# A nanobody against a DUF6894 family protein

The starting design is a 122-residue nanobody (VHH) directed at a DUF6894 family protein from Methylobacterium planeticum. All structures and binding effects here are computed predictions, not experimental measurements.

Target: MPRYYFDLYAGGRTIRDDCGTELPDLKQAGERAIGALADHAQASSPNAPFAGSVTVRDADGGKLMTADMLLRSERRQA

Starting design: QVQLQESGGGLVQAGGSLRLSCAASGTIFRHLARGWYRQAPGKEREFVATITSDGSTNYADSVKGRFTISRDNAKNTVYLQMNSLKPEDTAVYYCAVGLLFNSLSERNVAYWGQGTQVTVSS

A model of the two together, with the target as the first chain:
Amino acid sequence: MPRYYFDLYAGGRTIRDDCGTELPDLKQAGERAIGALADHAQASSPNAPFAGSVTVRDADGGKLMTADMLLRSERRQA
Amino acid sequence: QVQLQESGGGLVQAGGSLRLSCAASGTIFRHLARGWYRQAPGKEREFVATITSDGSTNYADSVKGRFTISRDNAKNTVYLQMNSLKPEDTAVYYCAVGLLFNSLSERNVAYWGQGTQVTVSS
Repeated sequence: MPRYYFDLYAGGRTIRDDCGTELPDLKQAGERAIGALADHAQASSPNAPFAGSVTVRDADGGKLMTADMLLRSERRQA
Repeated sequence: QVQLQESGGGLVQAGGSLRLSCAASGTIFRHLARGWYRQAPGKEREFVATITSDGSTNYADSVKGRFTISRDNAKNTVYLQMNSLKPEDTAVYYCAVGLLFNSLSERNVAYWGQGTQVTVSS
């Protein structure tokens, strides 16, 4: 199975994945990236917008895709 | 507010067993790696076990065959079954949630628990 590497950019932090994970294909790598972003978005304060991204790289360092998530919520008066 | 709470620590004789639990609150972690580190007095914190979001596991060599990590996403809880305990397993055990689904290196930990003491007497 190909090995994919996941670099996270969120909340002013940058985390480079030096370990990687063997996954069957890029579709599954993308689904994992989106899932991780969703967990981080749910952990964020509901009063602040969330912006984050994960870049998926191959073993040679080539960028294969970027998953971006922008979440904004707005409270309305009752 | 995300909080991790370990439980199940205590005093046990060598050869015995303990089960640690780590419940998360504030959000449900479905897609991030979970795991355990430990720190003995005067030593650096060391990796024990990790479980990925899809259930794949990895263990430190010193605990392979004796410890088993598992997770229950419905309860937002990760477990560490520790069998055949040795005095050198004595440490504070910390649960952790990773920044990514596949890695729990110490620099890639998003959240740490408070720690639970495990003491193994000879």

Numbering is sequential along each chain, and residues belong to the binder unless labelled as the target's. CDR1 lies along a target helix, with R30, H31 and L32 hydrogen bonding to target D39. In CDR2, D54 forms a salt bridge with target R32. CDR3 covers the neighbouring strands and loop, around target F6, I15, D17 and T21. Each candidate is built on the baseline, the best design so far, and compared with it.

## 1. N102→S

N102, in CDR3, hydrogen bonds to target D17 and T21. Shortening it to serine presumably makes the binder inferior to the baseline in predicted binding. Serine keeps the bond to target T21 but loses target D17, probably for lack of reach in this loop arrangement.

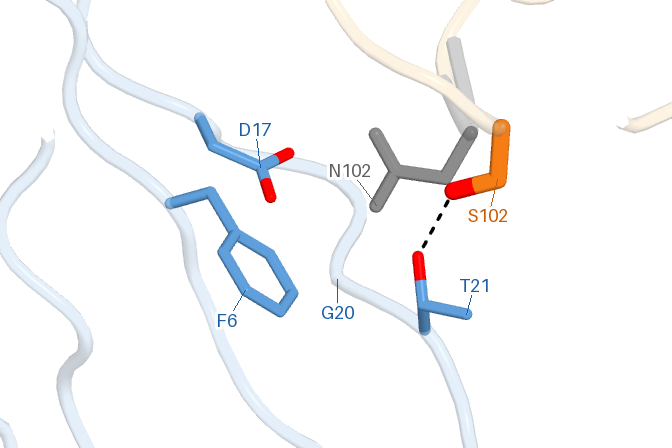
N102→S near target D17 and T21, with the old side chain gray, the new one orange and target residues blue. Each close-up shows one of several predicted models, with close polar atoms joined by dashes; some don't hold up in repeat predictions, and the text doesn't count them.

## 2. L32→F, D54→N, N108→D

L32 nestles among target A36, D39 and H40, D54 pairs with target R32, and N108 rests against target I15. In simulations, this candidate is predicted to bind far less favorably than the baseline. No reliable bound arrangement emerges. Added bulk at the helix, a neutralized salt bridge and a charge beside isoleucine could each contribute.

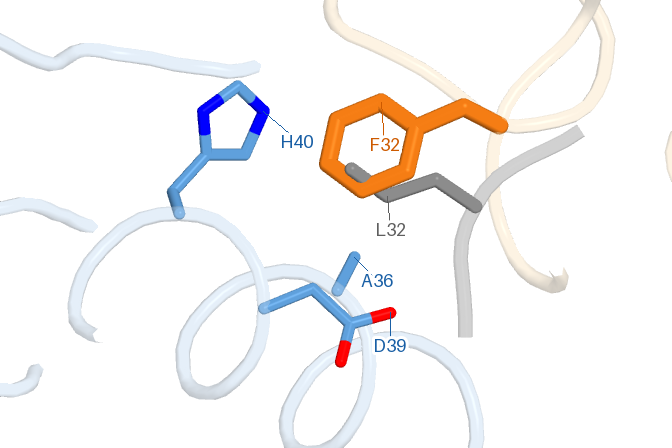
L32→F beside target A36, D39 and H40.

## 3. R30→H, L32→P, R107→Y

R30 and L32 both bond to target D39 through their backbones, while R107 grazes target R13 and I15. With these mutations, the binder is expected to bind much worse. Its placement becomes uncertain. Proline lacks a backbone NH to offer aspartate, a plausible but unisolated cause.

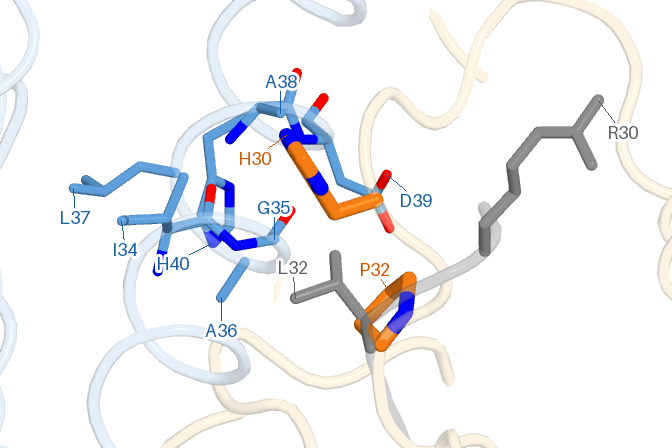
R30→H and L32→P laid onto the earlier design's pose, near target A36, D39 and H40.

## 4. L32→N, D54→Q, N102→K

The original residues contact the target helix, target R32, and target D17 and T21, respectively. The computed result is a large loss of binding relative to the baseline. The model finds no dependable pose, perhaps because nonpolar contact, a charge pair and a short polar link all change together.

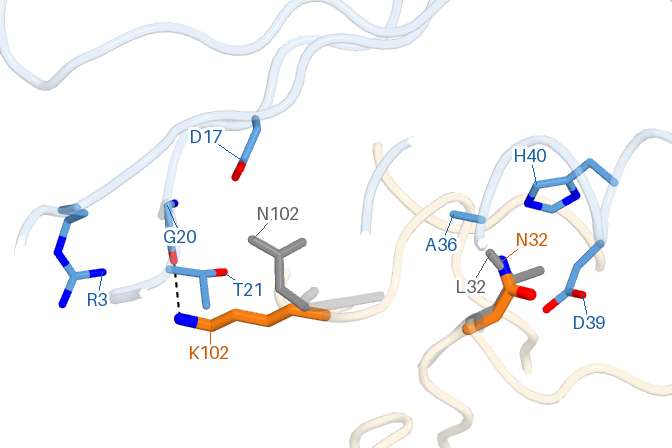
N102→K and L32→N with target D17, T21, A36, D39 and H40.

## 5. L32→M, F101→S

L32 meets the target helix, and F101, in CDR3, lies against target F6, T21 and R32. These mutations may render the binder far less potent, according to the prediction. The complex is left poorly defined. Methionine resembles leucine, whereas serine removes an entire ring, but their effects cannot be separated.

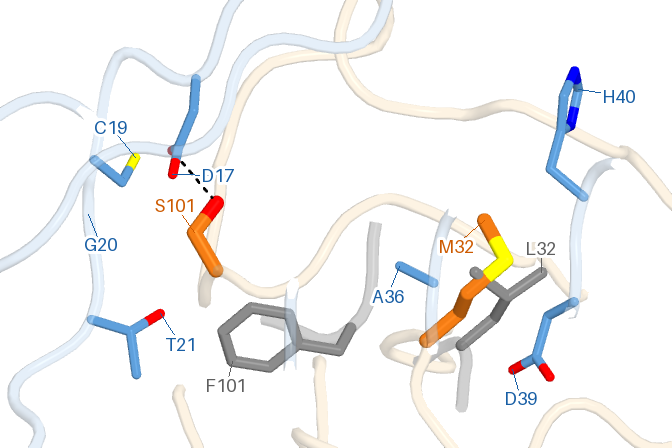
L32→M and F101→S with target T21, A36, D39 and H40.

## 6. T27→F

T27, in CDR1, touches target A43. In modelled binding, phenylalanine makes the binder inferior to the baseline. The ring reaches target Q42 as well as A43, so the contacts do not explain the loss. Touching more of the target is not automatically an advantage.

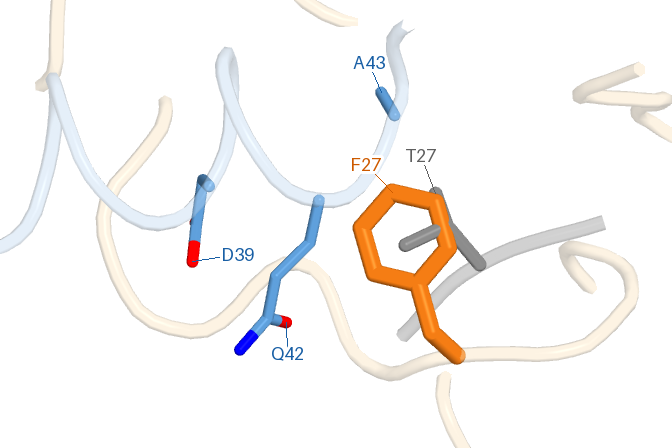
T27→F near target D39, Q42 and A43.

## 7. F101→E

The ring of F101 contacts target F6, T21 and R32. In simulations, the glutamate candidate is predicted to bind far less favorably than the baseline. It has no convincing pose. Although arginine is nearby, placing a carboxylate against target F6 probably costs more in lost hydration than charge pairing could repay.

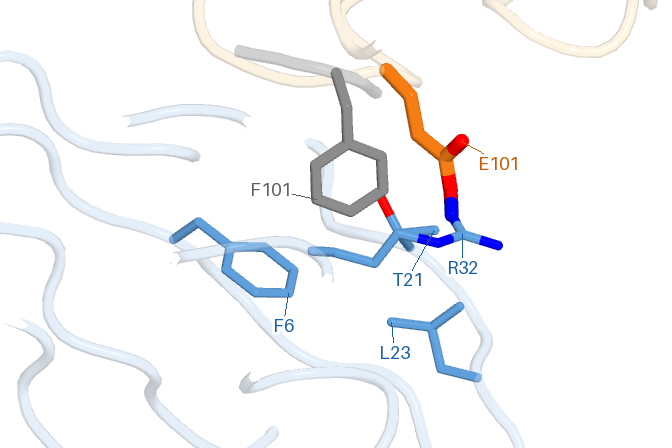
F101→E among target F6, T21, L23 and R32.

## 8. L32→F, F101→L

L32 sits by target A36, D39 and H40, and F101 by target F6, T21 and R32. If both mutations are made, binding is predicted to be much worse. The binder cannot be placed reliably. Both positions remain hydrophobic, which suggests that shape also matters.

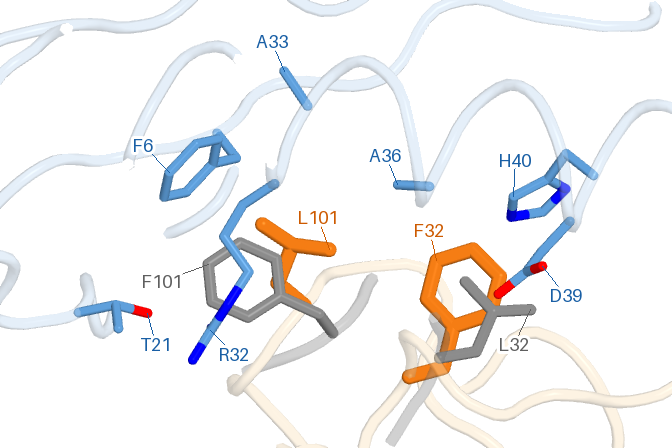
L32→F and F101→L with target F6, R32, A36 and H40.

## 9. L100→M, F101→L

L100 leans on target D17, next to F101 on target F6, T21 and R32. The predicted result is a loss of binding relative to the baseline. M100 adds contact with target F6 and I15, while L101 keeps target F6 and R32 but loses T21. Since L101 permits a defined complex here, F32 becomes the stronger suspect in candidate 8.

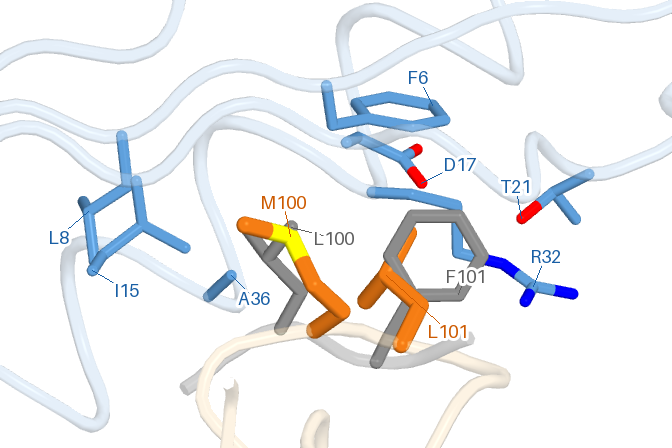
L100→M and F101→L near target F6, I15, D17, T21 and R32.

## 10. L32→Q

L32 contacts target A36, D39 and H40 and bonds to target D39 through its backbone. Glutamine is predicted to render the binder far less potent than the baseline. No trustworthy pose remains. This single mutation isolates the position: leucine's nonpolar, branched shape appears to suit the helix surface.

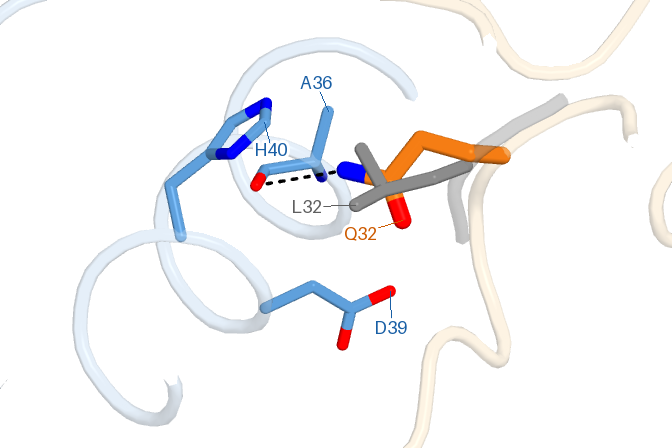
L32→Q beside target A36, D39 and H40.

## 11. F29→I, F101→L, N102→R

F29 brushes target D39, F101 meets target F6, T21 and R32, and N102 bonds to target D17 and T21. In computed binding, these mutations make the binder far inferior to the baseline. The pose is unresolved. Arginine may be too long for the site beside target D17, though no mutation can be singled out.

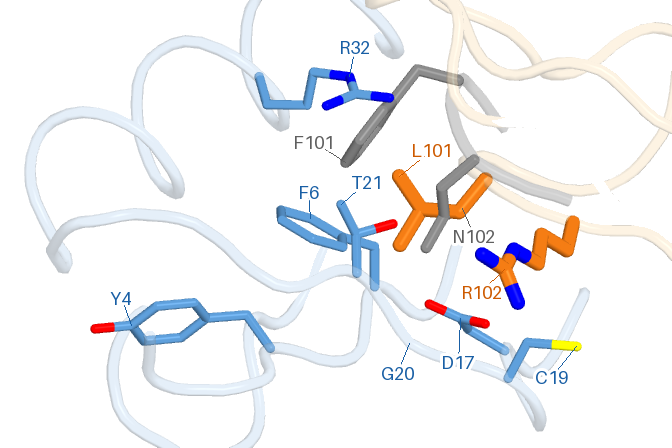
F101→L and N102→R near target F6, D17, T21 and R32.

## 12. F101→P

F101 spans target F6, T21 and R32. In simulations, the proline candidate is predicted to bind more favorably, and it becomes the baseline.

Of those partners, P101 keeps only target F6. Elsewhere, T27 gains target Q42, F29 gains target A43, and N102 gains target G20 while losing its bond to target T21. Proline restricts the backbone, and may hold CDR3 in a shape that seats the binder better.

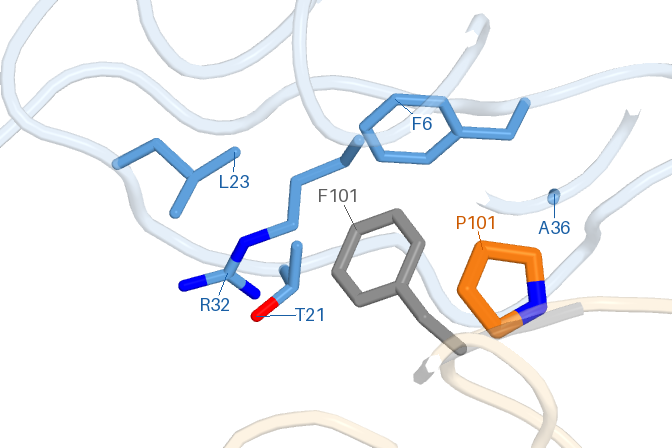
F101→P among target F6, T21, R32 and A36.

## 13. H31→T, G98→A, N102→S

H31 hydrogen bonds to target G35 and D39, G98 has no persistent contact, and N102 bonds to target D17 and G20. With these mutations, the binder is expected to bind better, and all three are carried forward.

T31 gives up histidine's side-chain bonds but keeps the backbone bond to target D39 and lies against target R32, G35 and A36. S102 bonds to target D17 and touches target F6, G20 and T21, while A98 makes no steady contact. R30 gains a bond to target Q42, and L32 a backbone bond to target D39, as the recent T27 and F29 contacts fade.

Smaller side chains may allow closer seating, but the credit is shared. Serine alone was unfavorable in candidate 1, so either its surroundings now suit it or its companions compensate.

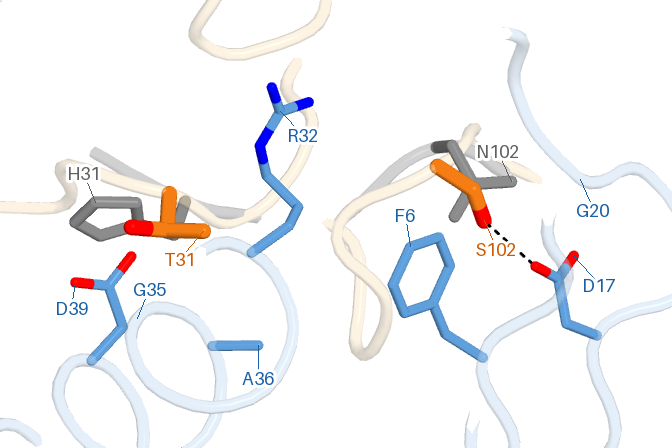
H31→T and N102→S with target D17, G20, R32, G35 and D39.

## 14. I28→T, T31→H, S102→N

I28 skims target D39 and Q42, T31 lies along the helix, and S102 bonds to target D17. The computed result is a large loss of binding relative to the baseline.

T28 remains marginal, N102 keeps target D17, and H31 recovers its bonds to target G35 and D39. T27 gains a bond to target Q42, but R30 loses its own, L32 loses its backbone bond to target D39, and D54 loses its salt bridge. The larger residues may shift the binder at its neighbours' expense.

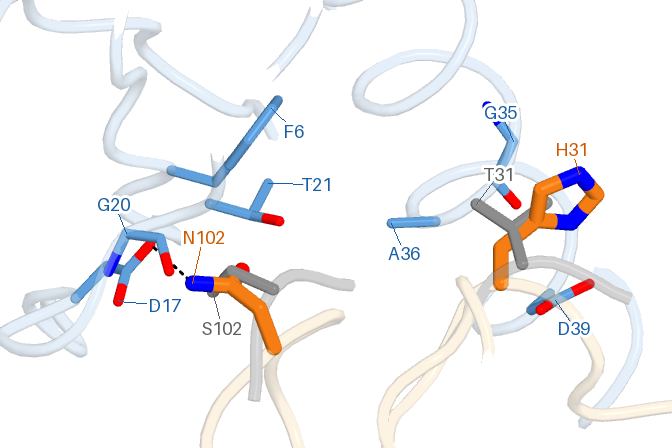
T31→H and S102→N near target D17, T21, G35 and D39.

## 15. S56→G

S56, in CDR2, has no lasting contact with the target. Glycine is predicted to leave the binder about equally potent, and the baseline keeps serine. G56 also stays clear of the target, which probably explains the indifference.

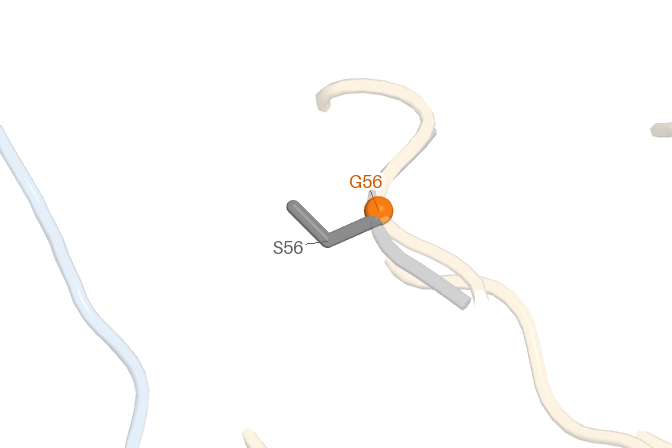
S56→G, with no target residue close enough to draw.

## 16. P101→V

In the current baseline, P101 touches target F6, R32 and A36. In modelled binding, valine makes the binder far inferior. V101 retains target F6 and R32 but loses A36; R30 loses its bond to target Q42, and S102 its contact with target F6. Valine is similarly small and nonpolar, so proline's advantage likely comes from its ring and backbone constraint.

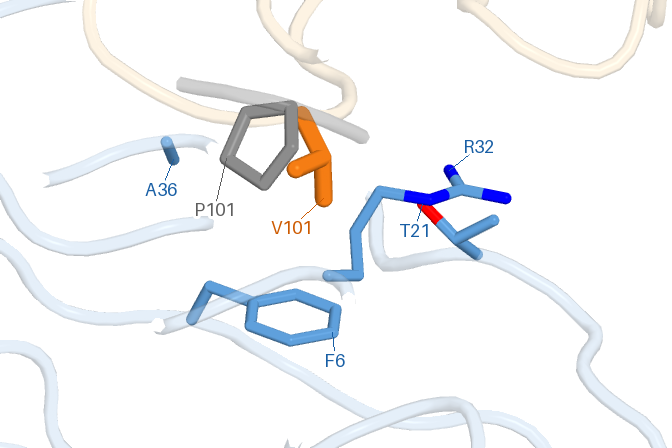
P101→V among target F6, T21, R32 and A36.

## 17. T52→I, R107→D

T52, in CDR2, only grazes target T21, and R107, in CDR3, now has no stable contact. In simulations, this candidate is predicted to bind more favorably, and it becomes the baseline. I52 lightly touches target T21 and R32, D107 has no regular partner, and N108 leaves target I15. These contacts do not explain the gain, and neither mutation is tested alone.

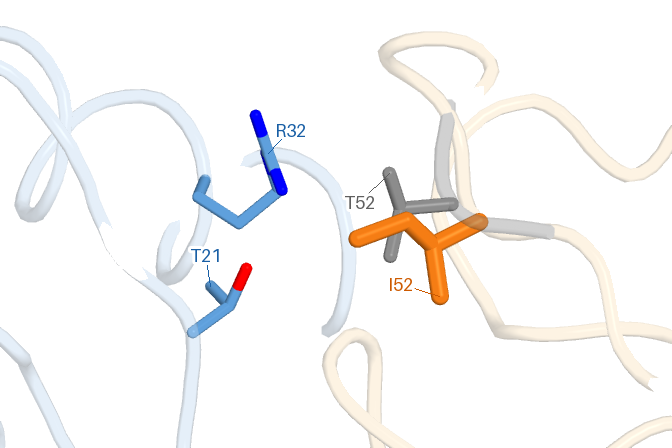
T52→I near target T21 and R32.

## 18. R30→G, T31→H

R30 bonds to target Q42 and, through its backbone, target D39; T31 lies against target R32, G35 and A36. If both mutations are made, binding is predicted to be much worse.

G30 keeps only the backbone bond, and H31 again bonds to target G35 and D39. F29 moves from target D39 to A43, and the D54 salt bridge disappears. That bridge also vanished in candidate 14, hinting that histidine fits the revised interface poorly, although losing arginine may contribute.

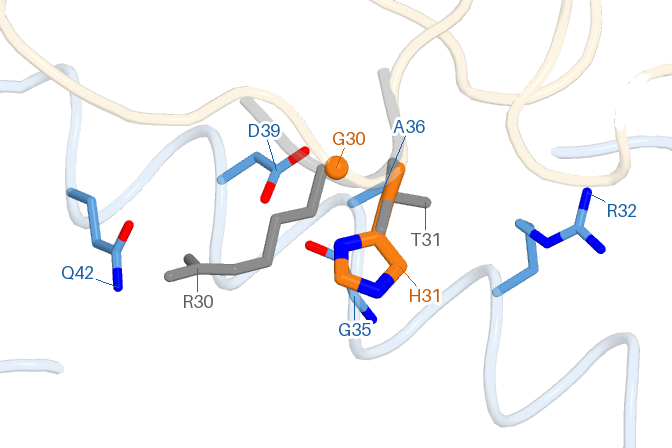
T31→H and R30→G near target R32, G35, D39 and Q42.

## What the predictions favor

The best design is candidate 17, predicted to bind far better than the start, with a confidently modelled interface. It carries H31→T, T52→I, G98→A, F101→P, N102→S and R107→D.

Final design: QVQLQESGGGLVQAGGSLRLSCAASGTIFRTLARGWYRQAPGKEREFVATIISDGSTNYADSVKGRFTISRDNAKNTVYLQMNSLKPEDTAVYYCAVALLPSSLSEDNVAYWGQGTQVTVSS

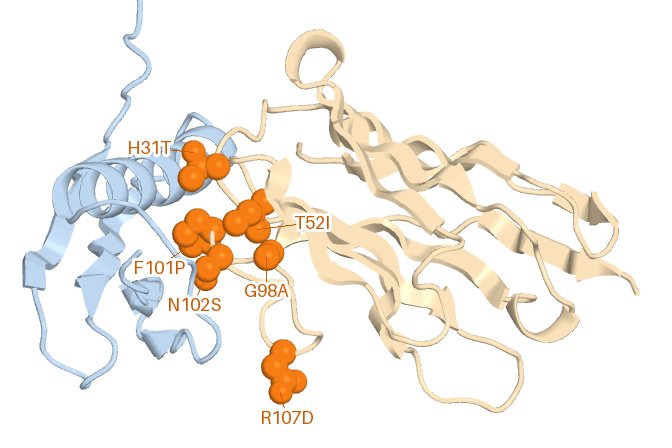
The final complex, with the target pale blue, the binder pale orange and side chains that differ from the start as orange spheres.

Along the target helix, the predictions favor backbone bonds from positions 30 to 32 to target D39, with R30 reaching target Q42, a compact threonine at 31 and leucine at 32. Target R32 is met by a hydrogen bond from S53 and an acidic partner, D54.

Over the strands and loop, they favor nonpolar L99 and L100 against target I15, with L99 also bonding to target H40 through its backbone. Proline is preferred at 101, against target F6, followed by a small polar serine that bonds to target D17.

The clearest things to avoid are phenylalanine at 27, glutamine at 32, and glutamate or valine at 101. Every candidate replacing L32 fares poorly, as do those restoring H31, though most carry other mutations. In these models, a fit that preserves neighbouring interactions appears to matter more than extra contacts at any one residue.